Interviewer: The target is a STAS/SEC14 domain-containing protein from Arthrobacter.

Its sequence is: MEDFVLERVAATIEIRWRPGVVIGPAELDVLANTLTHVPGWTAVPILIHLGLIRHITLPARTALLQYRHLGPIGLVGNDPVDRVIAAFITQSRSRTRYFEDVTDAQAWLASVGDPAPAPVPEQRPVPVR

The starting minibinder is: SKEDQELIPETLVAAFETLDLINYYEAKKAAGDGGARAVLKTLRKRIDELVRILITLVARKQNQ

Structure prediction before any mutation:
Amino acid sequence: MEDFVLERVAATIEIRWRPGVVIGPAELDVLANTLTHVPGWTAVPILIHLGLIRHITLPARTALLQYRHLGPIGLVGNDPVDRVIAAFITQSRSRTRYFEDVTDAQAWLASVGDPAPAPVPEQRPVPVR
Amino acid sequence: SKEDQELIPETLVAAFETLDLINYYEAKKAAGDGGARAVLKTLRKRIDELVRILITLVARKQNQ
Repeated sequence: MEDFVLERVAATIEIRWRPGVVIGPAELDVLANTLTHVPGWTAVPILIHLGLIRHITLPARTALLQYRHLGPIGLVGNDPVDRVIAAFITQSRSRTRYFEDVTDAQAWLASVGDPAPAPVPEQRPVPVR
Repeated sequence: SKEDQELIPETLVAAFETLDLINYYEAKKAAGDGGARAVLKTLRKRIDELVRILITLVARKQNQ
């Protein structure tokens, strides 16, 4: 019985949950074990499709807060359950961002996950309209 | 704001409590409990209100 599909799309790992799933600690353990077989899994950009999740149990929510991902995590959804889950995950130590458009999420993940060197930002604001 | 970020955990507690009840009453409805539908209607309205609050708070954080 598979509760999710994990797929590589370019440099991003995309995760889609089975429709109507209730995510408990066992479901998270399977996901975590699957992720640890991906080279560089602690820093890989991840896109999580929240649609169709029915519920996340209290123990699973507790475990999610303990996970620290070094790479960016994009969250895509559009219904009340998705928004509650996304708001919860943004309380974690991981860099996360919620989107309602898959294309926006993929663009953000590509921009943040780019290995190009980041310039030292200027701290003085420039007034621009 | 920092005040909005402090409200997010409190709103999440209420939202997950409501979702827990929705999940419970969905199971009762599937088992043929005729009273569950009315309770679910009330709970879904409550979750919609909590979600509207969360959207506002998260959008403010996301704009930084």

Designer: Every structure and outcome here is predicted, and none is measured.

Interviewer: The first trial is F16→Y, in the binder's first helix. What happens?

Designer: It is predicted to bind worse than the start, which remains our baseline, the best design so far. Tyrosine adds a polar hydroxyl to the ring, but neither design can be placed reliably on the target, so contacts cannot explain the loss.

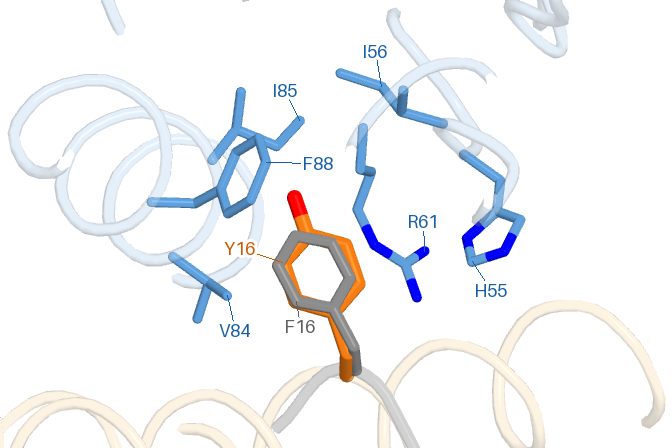
F16→Y near target R61, V84 and F88, with the old side chain gray, the new one orange and target residues blue. The close-ups each come from a single predicted structure, whose polar contacts are dashed; the text goes by what most predictions agree on, which may be fewer bonds.

Interviewer: What about L54→F, in the second helix?

Designer: Predicted binding is about unchanged, so leucine stays. With either the branched chain or the larger ring, the binder's position is uncertain.

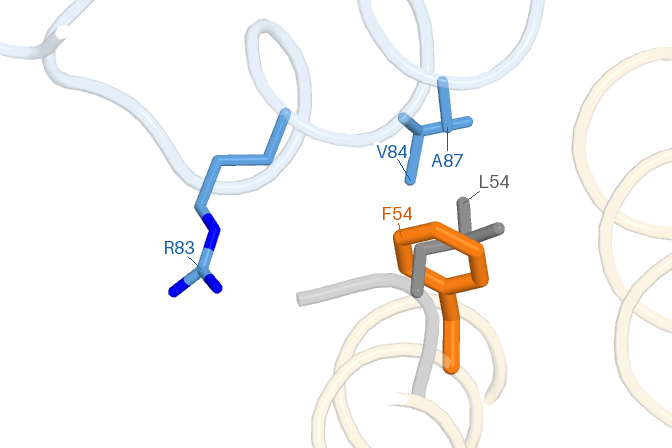
L54→F beside target R83, V84 and A87.

Interviewer: And I8→M, early in the first helix?

Designer: That is a better predicted binder and becomes the baseline. The complex now has a defined arrangement, with binder M8 resting against target Q91. Methionine is longer and more flexible than isoleucine, which may let it reach that surface.

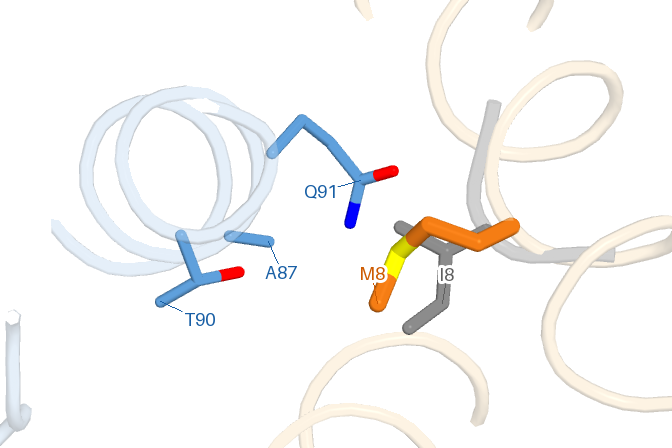
I8→M with target A87, T90 and Q91.

Interviewer: How does A15→I fare, further along that helix?

Designer: It is expected to hurt greatly, so alanine stays. Binder A15 sits against target V84, whereas with isoleucine the binder has no convincing placement. The space probably fits a methyl group and little more.

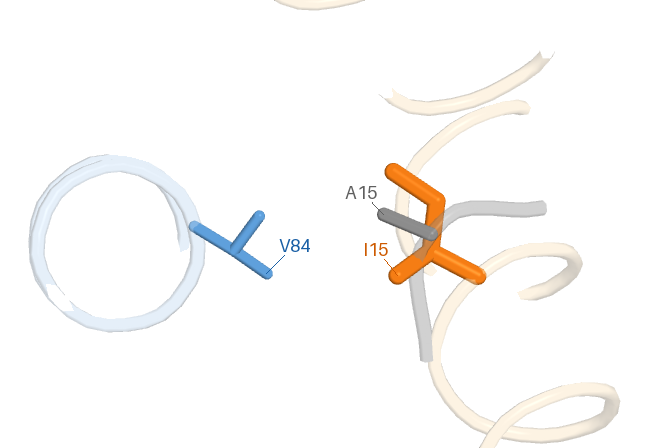
A15→I next to target V84.

Interviewer: What does I55→M do in the second helix?

Designer: It is predicted to improve binding greatly and joins the baseline. Isoleucine contacts target R83; methionine keeps that contact and also reaches target Y98, plausibly because its longer, sulfur-bearing chain suits an aromatic neighbour.

Nearby, binder K61 gains packing with target T90. Binder Q62 now hydrogen-bonds through its own backbone to target R97, and also bonds to the backbone of target Y98. Further back along the helix, binder I47 leaves target P80.

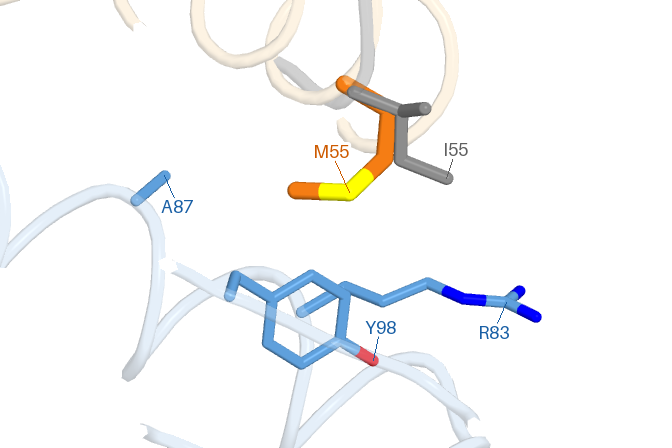
I55→M among target R83, A87 and Y98.

Interviewer: What comes of F16→E?

Designer: A far poorer predicted binder, which is set aside. Binder F16 nestles against target R61, V84 and F88. Glutamate forms a salt bridge with that arginine but gives up the packing, and binder Q62 loses its backbone bond to target R97. A charge pair apparently cannot replace the ring in this largely nonpolar spot.

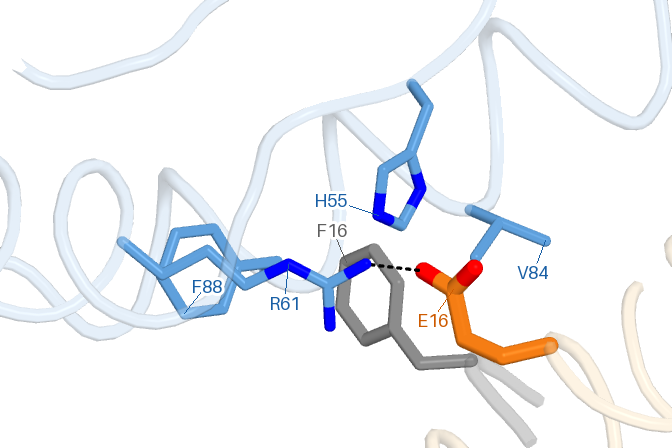
F16→E with target R61, V84 and F88.

Interviewer: And L12→Y, one helical turn earlier?

Designer: It is predicted to bind far worse, so leucine remains. Leucine covers target A87 and F88, while tyrosine shifts to F88 and Q91. Binder F16 and L19 pick up target I85 and V81 respectively, but binder K61 loses its hydrogen bond to the backbone of target T90. The bulky ring may nudge the binder out of position.

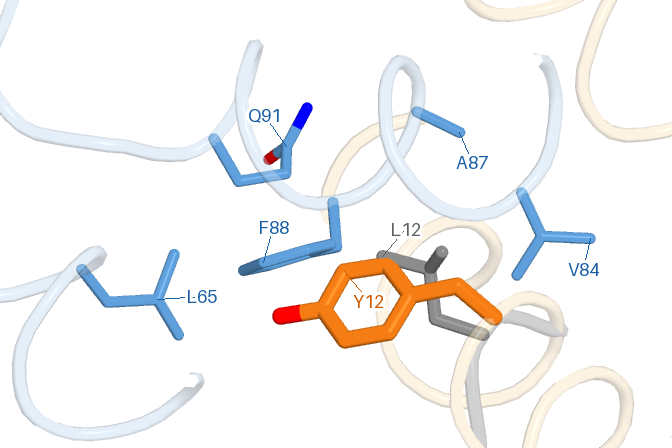
L12→Y near target A87, F88 and Q91.

Interviewer: How do N23→D and Q62→V do together, one in each helix?

Designer: The pair is expected to hurt, and neither is kept. Binder N23 only grazes target R54, whereas aspartate forms a salt bridge with it. Valine, however, loses the hydrogen bonds binder Q62 makes with target R97 and Y98, and scarcely reaches R97. That loss may outweigh the new charge pair, though this trial cannot separate the swaps.

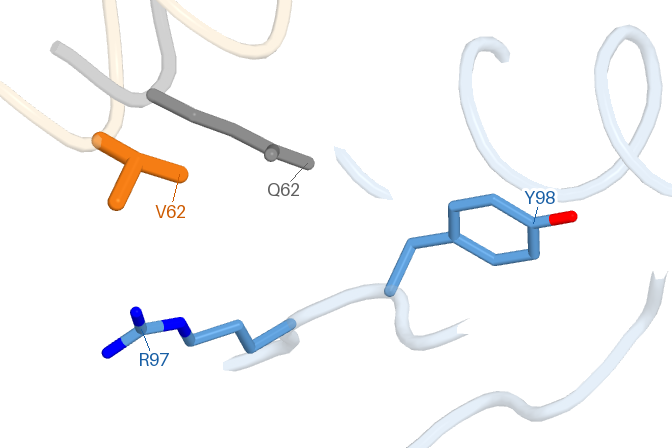
Q62→V beside target R97 and Y98.

Interviewer: What about D20→H in the first helix, with L54→V?

Designer: Together they are predicted to impair binding severely, so the baseline holds. Binder D20 brushes target H55, and binder L54 lies against target V84 and A87; the variant has no reliable placement. Shorter valine might leave a hydrophobic gap, but the histidine could also be responsible.

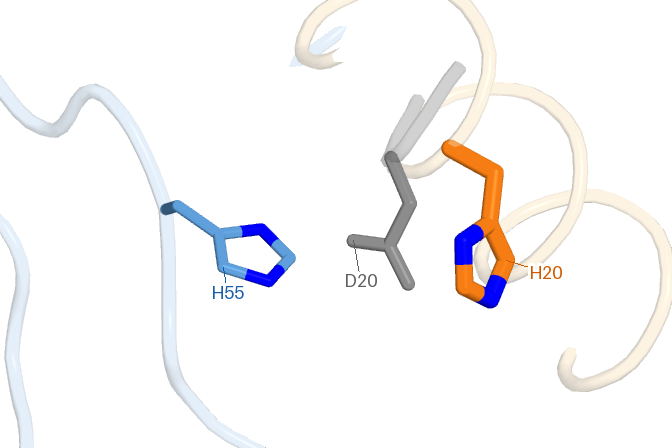
D20→H near target H55, with the variant laid onto the earlier design's pose.

Interviewer: And L12→T with D20→A?

Designer: Predicted binding is much the same, and neither swap is carried forward. Threonine keeps target F88, lets go of A87 and hydrogen-bonds to Q91, while alanine drops the faint contact with target H55. The new bond may offset lost packing, although the swaps could be masking each other.

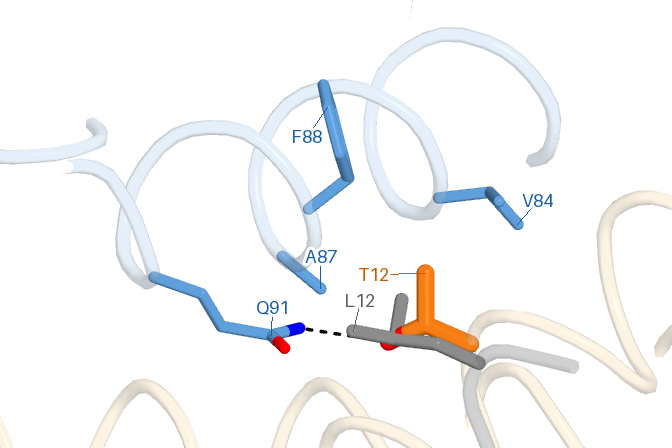
L12→T with target A87, F88 and Q91.

Interviewer: How does V51→I fare in the second helix?

Designer: It is expected to make little difference, so valine stays. Both side chains meet target P80 and R83. Isoleucine's extra carbon brings in target V84, while binder K61 stops packing against target T90, so the changes may cancel.

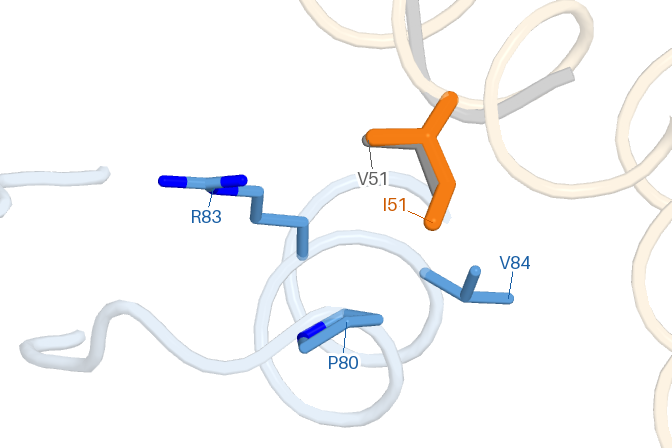
V51→I against target P80, R83 and V84.

Interviewer: What happens with L19→I in the first helix and D48→R in the second?

Designer: This design is predicted to bind better, and both swaps enter the baseline. Leucine touches target V84, while isoleucine spans V81 and V84, and binder F16 gains target I56. Binder D48 skims target P80, but arginine makes no lasting contact. Fuller hydrophobic packing is a plausible cause, yet the charge reversal may matter too, so neither swap earns sole credit.

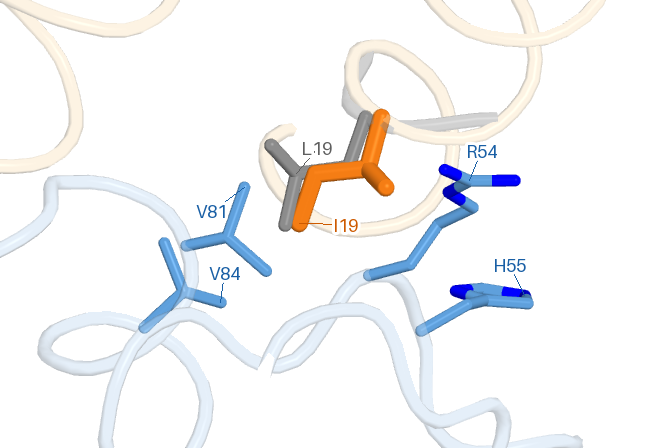
L19→I among target R54, H55, V81 and V84.

Interviewer: And L54→M?

Designer: It is a much poorer predicted binder and is dropped. Methionine meets target V84 and A87 just as leucine does, so local contacts do not explain it. Elsewhere, binder F16 loses target I56, and binder Q62 loses its backbone bond to target R97 and its packing with Y98. Leucine's shape may help seat both helices.

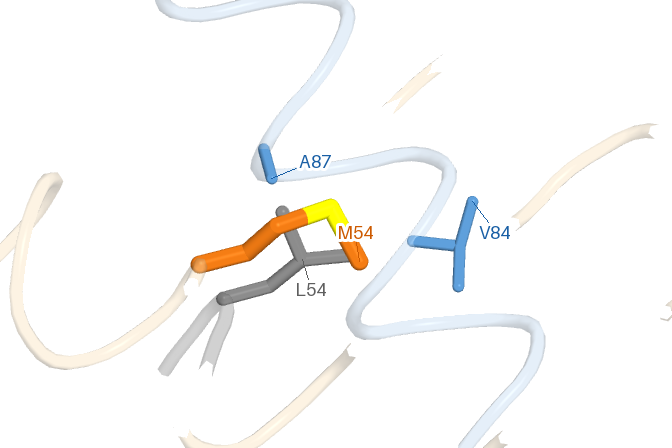
L54→M beside target V84 and A87.

Interviewer: What do F16→I and M55→F do together?

Designer: They are expected to hurt badly, leaving the baseline unchanged. Binder F16 contacts target I56, R61, V84 and F88, and binder M55 bridges target R83 and Y98. After the swaps, no dependable arrangement emerges. Removing a broad ring at one site or adding a rigid one at the other could each spoil the fit.

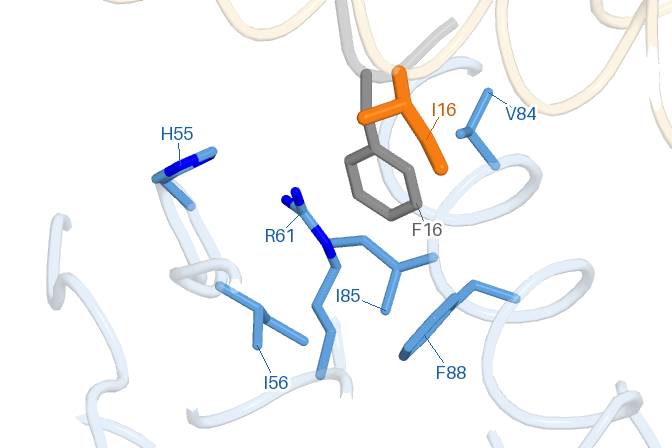
F16→I amid target I56, R61, V84 and F88.

Interviewer: How about Q62→R, near the binder's C-terminus?

Designer: It is predicted to impair binding sharply, so glutamine stays. Glutamine both packs and hydrogen-bonds with target R97 and Y98, while arginine holds no stable contact. Binder I19 gains target H55, but binder F16 loses target I56. A longer, positive side chain may be unwelcome beside target R97.

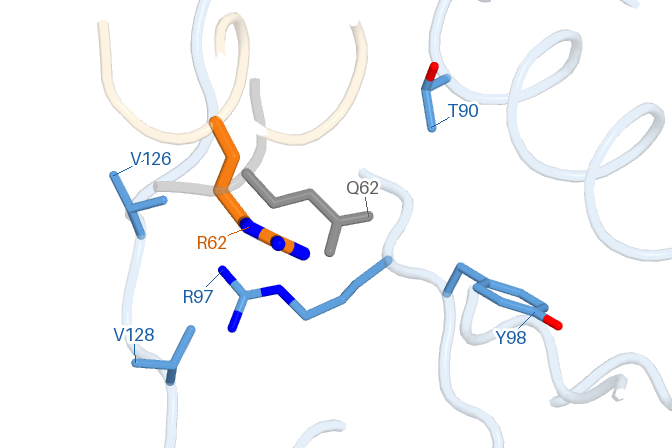
Q62→R near target T90, R97 and Y98.

Interviewer: And Q62→W?

Designer: That is also predicted to bind far worse and is not kept. Tryptophan leans on target R97 but loses the hydrogen bonds and the Y98 contact, and binder F16 again leaves target I56. Valine, arginine and tryptophan all lack glutamine's bonds to this target strand, suggesting that those matter more than bulk.

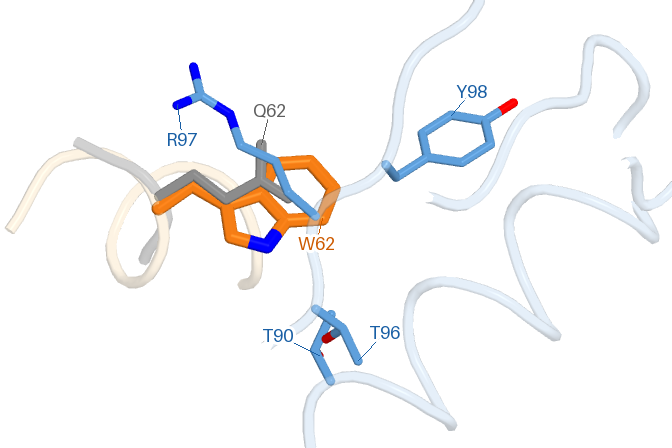
Q62→W with target T96, R97 and Y98.

Interviewer: What does L54→F do on the present baseline?

Designer: Here it is expected to hurt greatly, and leucine is retained. Leucine's fit against target V84 and A87 gives way to an uncertain placement, perhaps because the ring is too large. The same swap may be neutral in the starting design because there is no settled interface to disrupt.

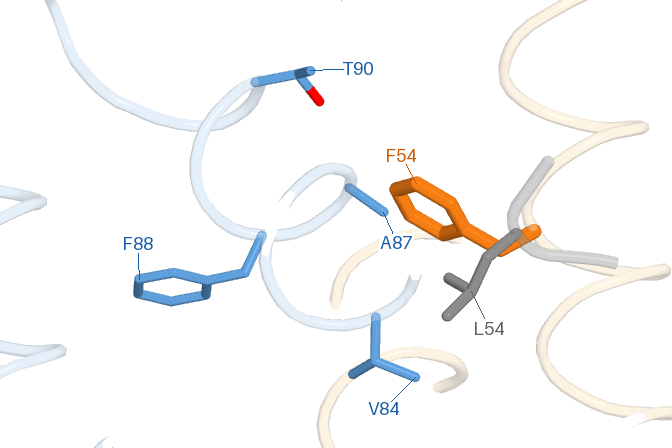
L54→F near target V84, A87 and F88, with the variant laid onto the earlier design's pose.

Interviewer: What about I19→R?

Designer: The result is a far poorer predicted binder, so isoleucine stays. Binder I19 covers target V81 and V84, and with arginine the complex is no longer well defined. Burying a charge against those valines is probably costly.

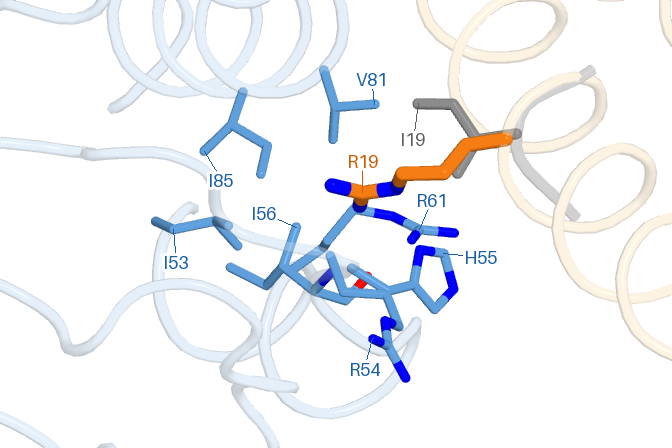
I19→R near target R54, R61 and V81, with the variant laid onto the earlier design's pose.

Interviewer: And V51→L?

Designer: It is predicted to bind much worse, and valine remains. Leucine keeps target P80 and R83 and adds V84, as isoleucine does. However, binder F16 loses target I56, binder M55 loses target Y98, and binder Q62 loses its backbone bond to target R97. Valine and isoleucine branch next to the backbone; leucine branches further out and may shift the helices on the target.

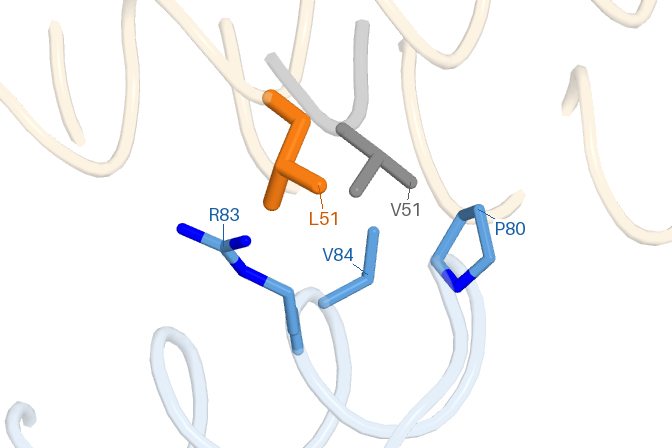
V51→L against target P80, R83 and V84.

Interviewer: Which design is best overall?

Designer: The one carrying I8→M, L19→I, D48→R and I55→M. It is a far better predicted binder than the start, with a confidently modelled interface.

Its sequence is: SKEDQELMPETLVAAFETIDLINYYEAKKAAGDGGARAVLKTLRKRIRELVRILMTLVARKQNQ

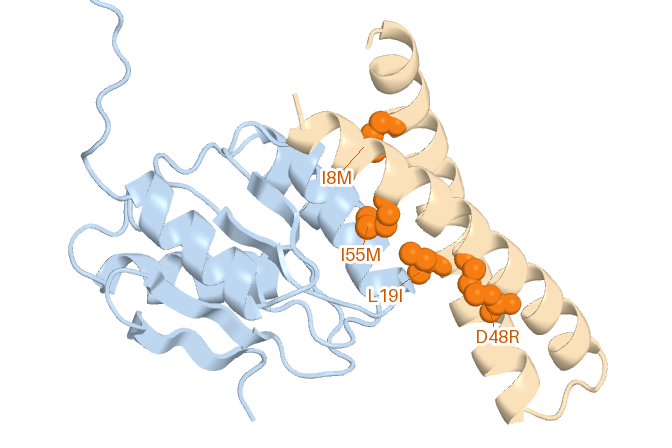
The whole final complex, with the target pale blue, the binder pale orange and side chains that differ from the start as orange spheres.

Interviewer: What does this target want from a binder?

Designer: The predictions favor closely fitted nonpolar side chains along the target's helical stretch from P80 to Q91. On the binder's first helix, that means flexible M8, aliphatic L12, tiny A15, aromatic F16 and hydrophobic I19. Binder D20 hydrogen-bonds to target H55 in the final model, though replacing it with alanine alongside L12→T is tolerated on an earlier baseline.

On the second helix, they favor valine or isoleucine at 51, leucine at 54 and methionine at 55 to reach target Y98, with binder V58 resting on target A87. Polar contacts complete that end: binder K61 bonds to the backbone of target T90, and binder Q62 to the target strand at R97 and Y98.

The predictions argue against extra bulk at binder positions 12 and 15, charge at 16 or 19, leucine at 51, and replacing F16, L54 or Q62. They favor a new contact only when the rest of the fit largely survives.